# Tuning a nanobody against a PqqD family protein

The target was a PqqD family protein from Paenibacillaceae. Its site combined a strand, a short loop and neighbouring helices, with a hydrophobic patch bordered by acidic side chains.

Target sequence: MNHYIRKSSCETIVLDDETMILNPESLTITKISQVGGFCWSQLSAAQSVHTLSAAVQEHYGDTELSVEQDITEFLFDLLECGLIEAKE

Starting nanobody: QVQLQESGGGLVQAGGSLRLSCAASGSINRILDAGWYRQAPGKQRELVAAISSDGNTDYANSVKGRFTISRDNAANTVYLQMNSLKPEDTAVYYCNVVIERHFGLEREYWGQGTQVTVSS

Co-folded model of the target and the binder:
């Protein structure tokens, strides 16, 4: 089962309901929603799709079946943006 | 994942019309900004038309009055109506979209390109 963790070089800025992630290696700024910011905060420690999905469901009380798929695609996006790394 | 499917290109005589379509599918919240670019052999890719998420449009001077960009948000599709085509419009046309992904994340996508050839 793959685990993911945010790259320590990235900096996080929270303004109002938005989270901005600065990647100094690529010189990019990535903006994500409040739910994305929660996920990003959990990724300070290694997370799987399952552990991250469970954390989202507990925090927001949502039990929809699509949560794991949404998290999977979000992690894929963060990987392609160079913001997280996979751990075996 | 997101896929773009371009269609509507082909061969047409000068003075004719074509309508390009760019349909986005997969896990998409919505299309934000979109545009069409073109590249003729030996030239740099240039913006042809753009449409913002709030519907504001912008056009290259060479196509104003002949081309119209539009969008169908329910179908996640962007269109380019090309009228009064000229041989100098011959190029590969590329769809470009910025798509809102899960949790508000925005990503940019490019189509594979569709050939438009205008014969004199």
């Amino acid at each position: 089962m793959n685990h993911y963790i945010r790259k320590s070089s990235c900096e996080t800025i929270v303004l109002d309901d938005e989270t901005m992630i600065l990647n100094p290696e690529s010189l990019t700024i990535t903006k994500i929603s409040q739910v994305g910011g929660f996920c990003w905060s959990q990724l300070s420690a290694a997370q799987s799709v399952h552990t991250l999905s469970a954390a989202v469901q507990e925090h927001y009380g949502d039990t929809e079946l699509s949560v794991e798929q949404d998290i999977t695609e979000f992690l894929f996006d963060l990987l392609e943006c160079g913001l997280i790394e996979a751990k075996e | 994942q997101v896929q773009l499917q371009e269609s509507g290109g082909g061969l047409v005589q000068a003075g004719g019309s074509l309508r390009l379509s760019c349909a986005a599918s997969g896990s998409i919240n919505r299309i934000l900004d979109a545009g069409w670019y073109r590249q003729a052999p030996g030239k740099q890719r240039e913006l042809v038309a753009a449409i913002s998420s709030d519907g504001n449009t912008d056009y290259a001077n060479s196509v104003k009055g002949r081309f119209t960009i539009s969008r169908d948000n329910a179908a996640n599709t962007v269109y380019l109506q090309m009228n009064s085509l000229k041989p100098e419009d011959t190029a590969v046309y590329y769809c470009n979209v910025v798509i809102e992904r899960h949790f508000g994340l925005e990503r940019e996508y490019w189509g594979q390109g569709t050939q438009v050839t205008v014969s004199s």

All structures and binding effects here came from prediction, not from bench experiments. Numbering is sequential along each chain rather than by an antibody scheme, and every swap was in the binder. The nanobody initially bound mainly through CDR3, with one contact from CDR1.

## The hydrophobic patch and its acidic rim

The first mutant was F103->L + R107->H, both in CDR3. F103 had rested against target V35, G36, D70, I71 and F74 and hydrogen-bonded to S33 through its backbone, while R107 had formed salt bridges with target D77 and E80. Checked in silico, the pair looked like a downgrade and was dropped. The pose shifted, leaving L103 on only target D70 and F74, and H107 on T30 and C81. Histidine is mostly neutral, so it was probably a poor partner for the acids.

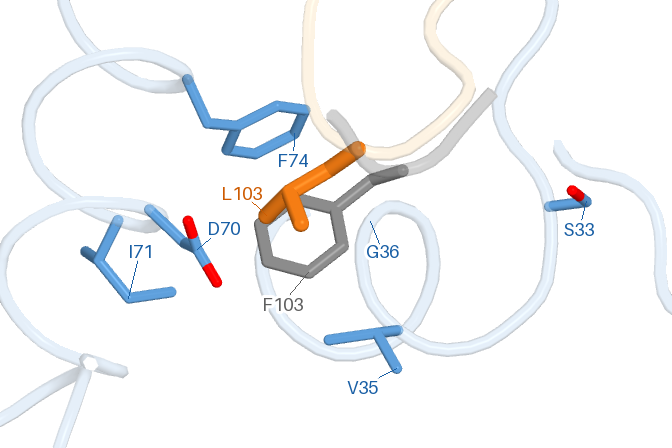
F103->L near target S33, V35, I71 and F74, with the old side chain gray, the new one orange and target residues blue. Each close-up shows one of several predicted models, with close polar atoms joined by dashes; the text follows the consensus of the predictions, so the two can differ.

Next came N29->R + H102->P. N29, in CDR1, had no stable contact, and H102, in CDR3, had hydrogen-bonded to target D70 and E73. In this binder, the swaps boosted predicted binding and became the current lead. R29 formed salt bridges with both acids, and P102 still lay against them. Added positive charge and a stiffer loop could each have helped.

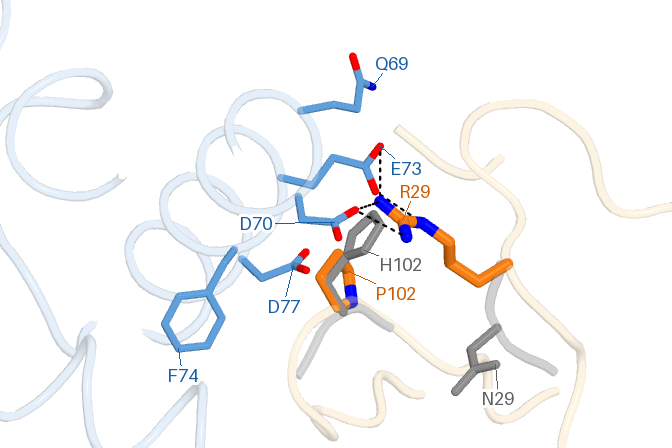
H102->P and N29->R beside target D70 and E73.

## The strand edge and nearby helices

In S27->N + G104->Y, the old CDR1 serine had only grazed target E73, and the CDR3 glycine had skimmed target K31, I32 and S33. The predicted binding call was about unchanged, so the current lead stayed. N27 hydrogen-bonded to E73, and Y104 lay along target S33, Q34 and V35, bonding to Q34. Binder E106 gained a backbone bond to target K31, but F103 lost its bonds to S33, perhaps cancelling the gains.

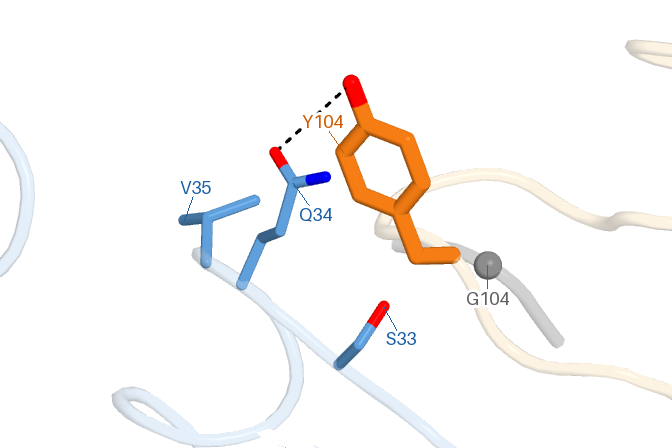
G104->Y alongside target S33, Q34 and V35.

R29->Y + L105->N replaced the arginine paired with target D70 and E73 and the CDR3 leucine nestled against target T30, I32, F74 and D77. Computed against the current lead, the outcome was strongly negative, and neither swap was kept. No reliable pose emerged. Losing a charge and putting a polar amide on a greasy surface were both plausible costs.

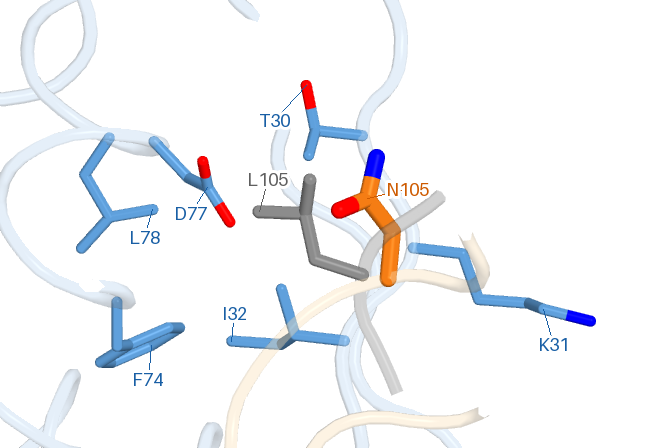
L105->N near target T30, I32, F74 and D77.

I99->L + F103->L combined a CDR3 position with no lasting contact and the phenylalanine on target V35, G36, D70, I71 and F74. In silico, this looked like an upgrade, and it became the current lead. L99 stayed off the target. L103 covered much the same patch and made a backbone bond to G36, while binder G104 bonded to the target S33 backbone and binder Q1 and S27 bonded to target E73. The loop may have seated better. Since F103->L had also appeared in a weaker mutant, its value seemed to depend on context.

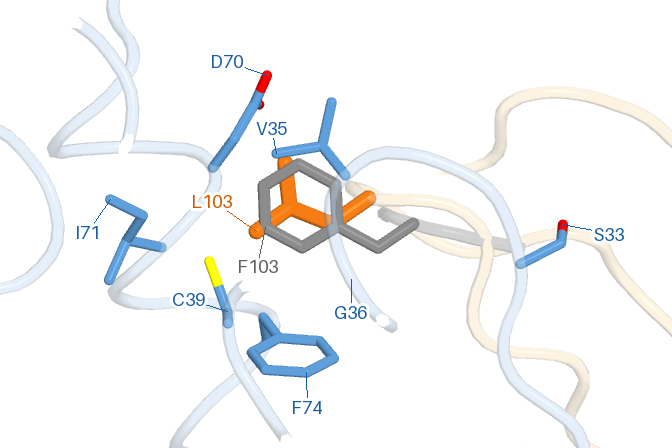
F103->L among target V35, G36, I71 and F74.

E106->Y + R107->K changed two charged CDR3 residues. E106 had held target K31 by a backbone bond and a salt bridge, and R107 had paired with target D77 and E80. The swaps reduced predicted binding and were discarded. Y106 kept the backbone bond but lost the charge pair, while K107 kept its salt bridges without lying against E80. Binder Q1 also let go of target E73 and F76. These small losses probably added up.

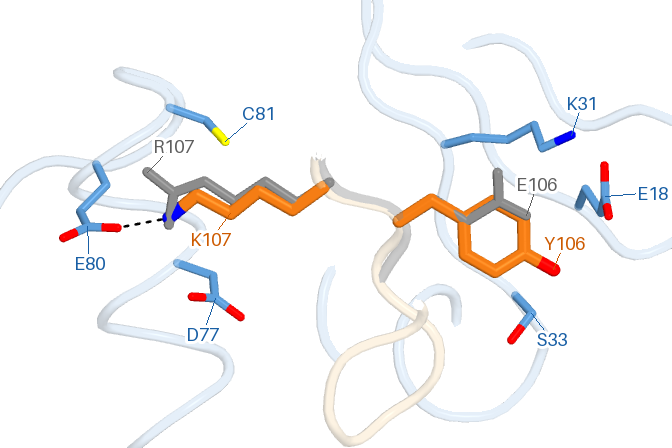
E106->Y and R107->K near target K31, D77 and E80.

## CDR3 across the centre of the site

R101->Y + L105->N altered the arginine bridging target E73 and D77 and the leucine on target T30, I32, F74, D77 and L78. The predicted call was much weakened relative to the current lead. The model could not place the binder with confidence. Both mutants carrying N105 had fared this way, but each had also lost an arginine, so the cause stayed open.

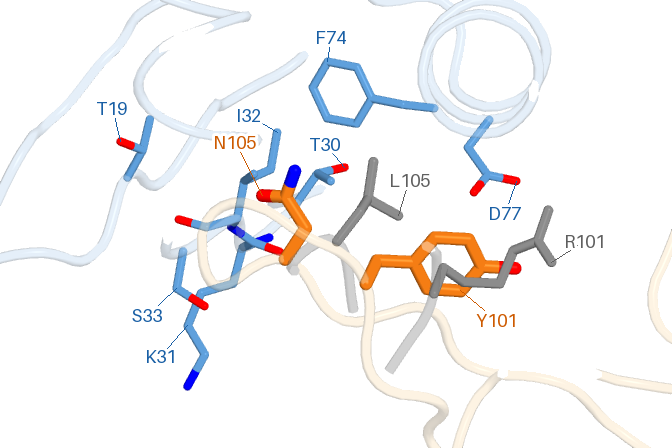
L105->N and R101->Y, overlaid on the earlier pose, near target I32, F74 and D77.

With L103->Q + E106->I, the residues replaced were the leucine on target V35, D70, I71 and F74 and the glutamate holding target K31. The computed outcome was sharply negative, with no dependable pose. Glutamine would have brought a polar group into the patch, and isoleucine could not pair with lysine's charge.

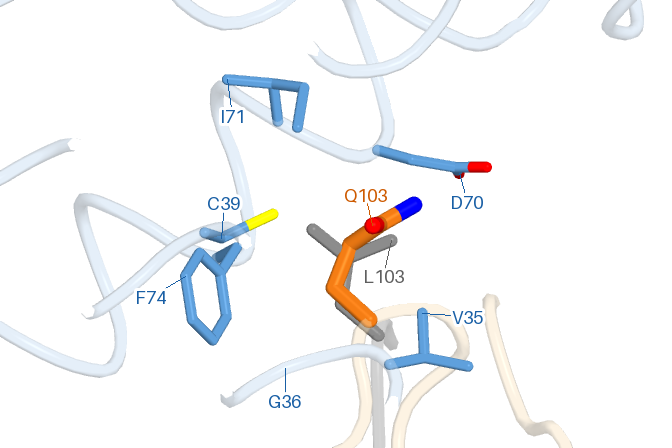
L103->Q near target V35, I71 and F74.

L103->I + Y109->I changed that same leucine and a CDR3 tyrosine that had only brushed target D77. Checked in silico, it looked like a large downgrade, and the binding mode was uncertain. Isoleucine branches closer to the backbone and may have fitted poorly, or Y109 may have supported the loop. No contacts were available to settle it.

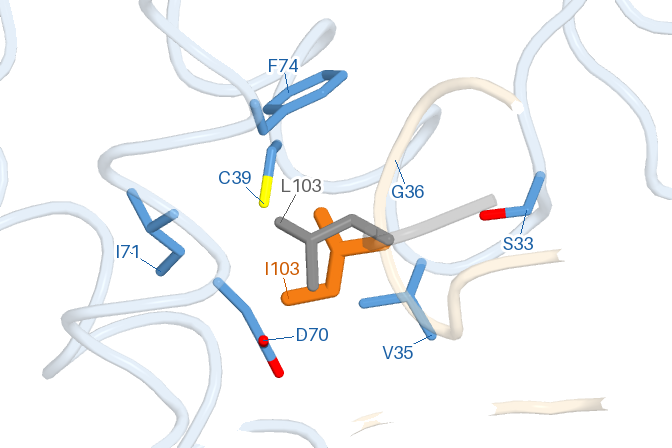
L103->I near target G36, I71 and F74.

S27->N + G104->P replaced the serine bonded to target E73 and the glycine bonded to the target S33 backbone. In this binder, the pair greatly reduced predicted binding and left no trustworthy pose. N27 had been tolerated in an earlier mutant, which pointed toward proline. It restricts the backbone and lacks the amide hydrogen that strand pairing can require.

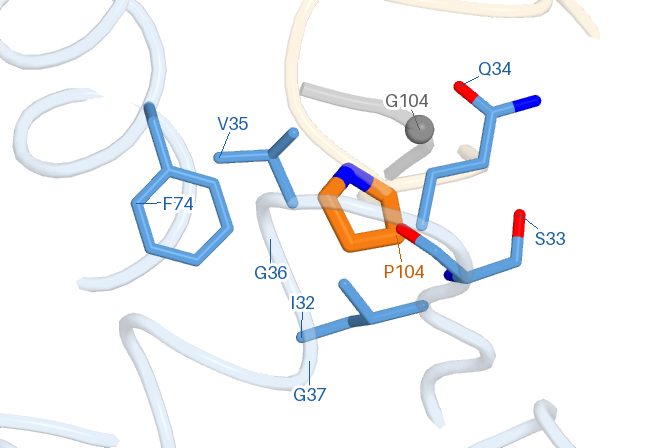
G104->P, overlaid on the earlier pose, near target I32, S33 and Q34.

In L105->W + E106->W, the leucine had sat against target I32, F74 and their neighbours, and the glutamate had held target K31. The predicted call was far weaker than the current lead, without a convincing complex. Adjacent tryptophans were probably too bulky for a segment running so close to the target strand.

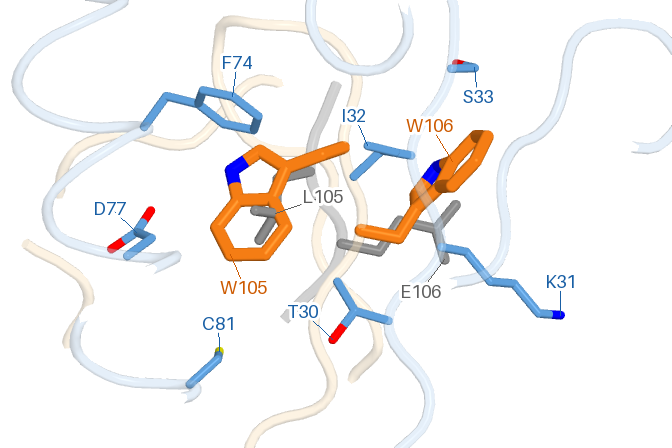
L105->W and E106->W near target K31, I32 and F74.

L103->T + R107->S exchanged the leucine on target V35, I71 and F74 and the arginine paired with target D77 and E80. Computed against the current lead, the result was heavily negative, and no pose was secure. These small polar side chains likely gave up hydrophobic coverage and charge pairing together.

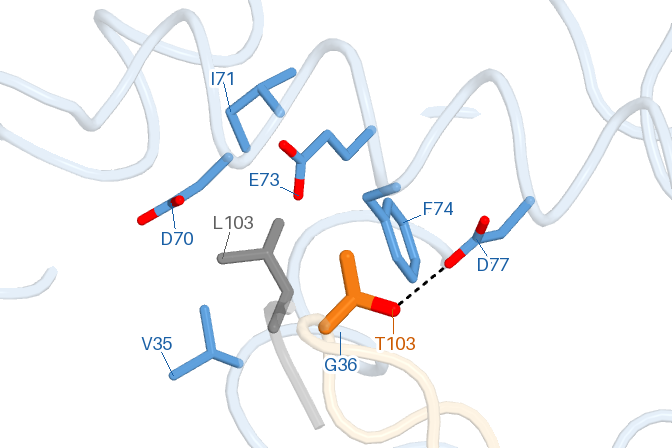
L103->T near target V35, I71 and F74.

## The strand-helix groove and flanking acids

E100->L + L105->Y involved a CDR3 glutamate that had hardly reached target Q34 and the leucine spanning target T30, I32, F74, D77 and L78. In silico, it looked like a major downgrade. L100 made no stable contact. Y105 stayed on I32 and F74 and hydrogen-bonded to D77 but lost T30 and L78, and binder P102 came off target E73. The ring may have fitted the groove badly, though L100 could also have disturbed the loop.

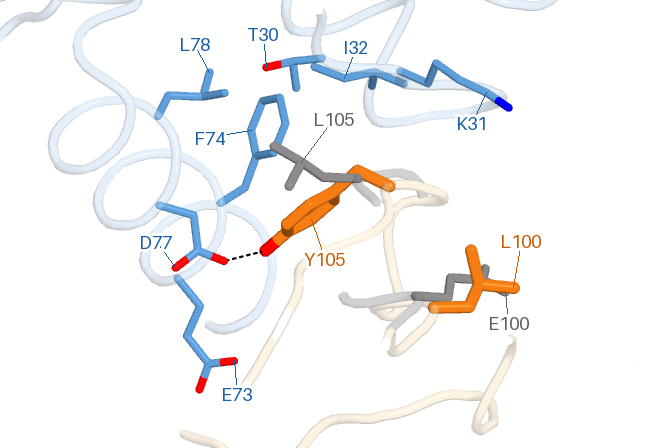
L105->Y and E100->L, with target T30, I32, F74 and D77.

S27->A + R107->S removed the hydroxyl bonded to target E73 and the charge facing target D77 and E80. Predicted binding fell steeply. A27 still touched E73, but S107 had no lasting contact. The lost salt bridges seemed the likelier cause, although the missing hydrogen bond could have contributed.

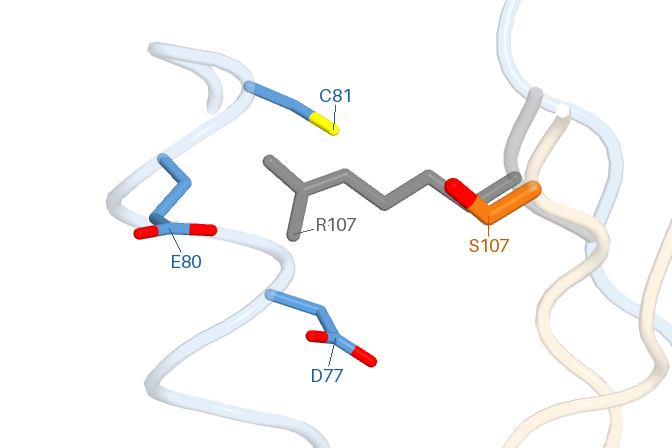
R107->S near target D77, E80 and C81.

S27->K + L103->R put positive charges in place of the serine at target E73 and the leucine on target V35, I71 and F74. The predicted call was greatly weakened, and the pose was unresolved. Despite the nearby acids, burying arginine in the hydrophobic patch was probably costly. None of these mutants displaced the current lead.

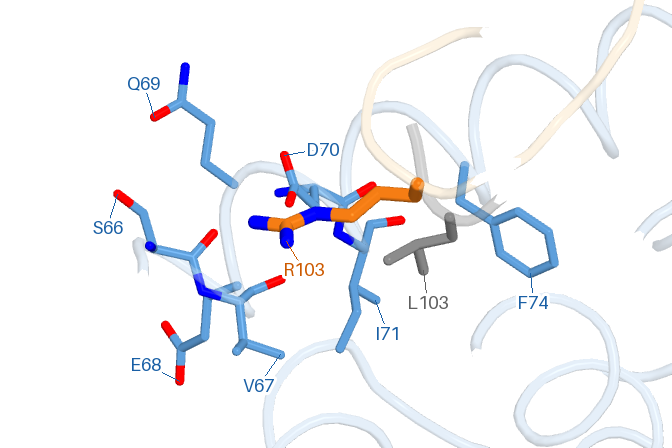
L103->R, overlaid on the earlier pose, near target D70, I71 and F74.

I31->L + L105->I paired a CDR1 residue lacking stable contacts with the leucine on target T30, I32, F74, D77 and L78. The computed outcome was positive, making this the current lead. L31 remained off the target, I105 kept all those partners except L78, and binder R107 leaned on target D77 instead of E80. The contacts did not explain the gain, though isoleucine's liking for extended backbones may have helped.

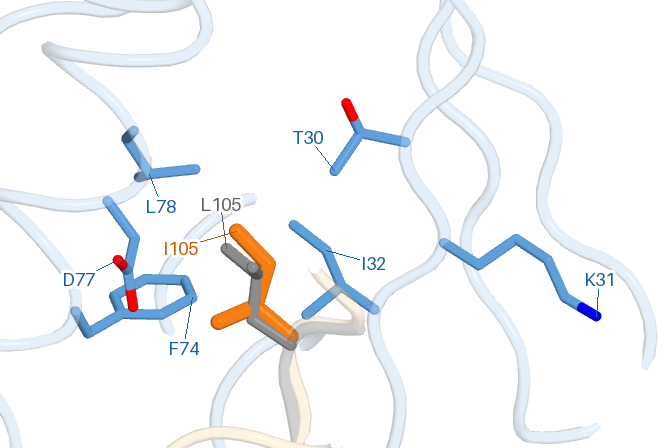
L105->I among target T30, I32, F74 and D77.

## What this target wants

The best design carried N29->R + I31->L + I99->L + H102->P + F103->L + L105->I. It had a confidently modelled interface and was predicted to bind far better than the start.

Final nanobody: QVQLQESGGGLVQAGGSLRLSCAASGSIRRLLDAGWYRQAPGKQRELVAAISSDGNTDYANSVKGRFTISRDNAANTVYLQMNSLKPEDTAVYYCNVVLERPLGIEREYWGQGTQVTVSS

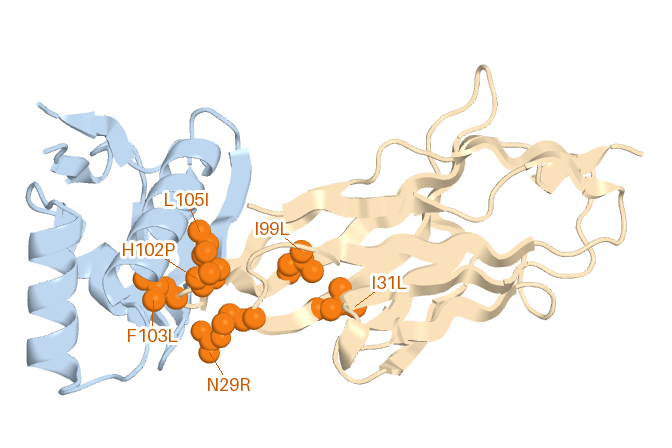
The final complex, with the target pale blue, the binder pale orange and changed side chains as orange spheres.

Swaps always came in pairs, so individual preferences remained inferences. The predictions favored a hydrophobic CDR3 centre, with leucine at binder 103 on target V35, I71 and F74, and isoleucine or leucine at 105 against target I32 and F74. Binder G104 and E106 paired with the target backbone at S33 and K31.

Around that centre, they favored binder R101 and R107 facing target E73, D77 and E80, P102 against target D70 and E73, and a small hydrogen-bonding residue at 27. Binder R29 arrived with a predicted gain, although its salt bridges were not among the final contacts.

The predictions argued against polar or beta-branched residues at 103, proline at 104, asparagine or large aromatics at 105, and giving up the charges at 101, 106 or 107.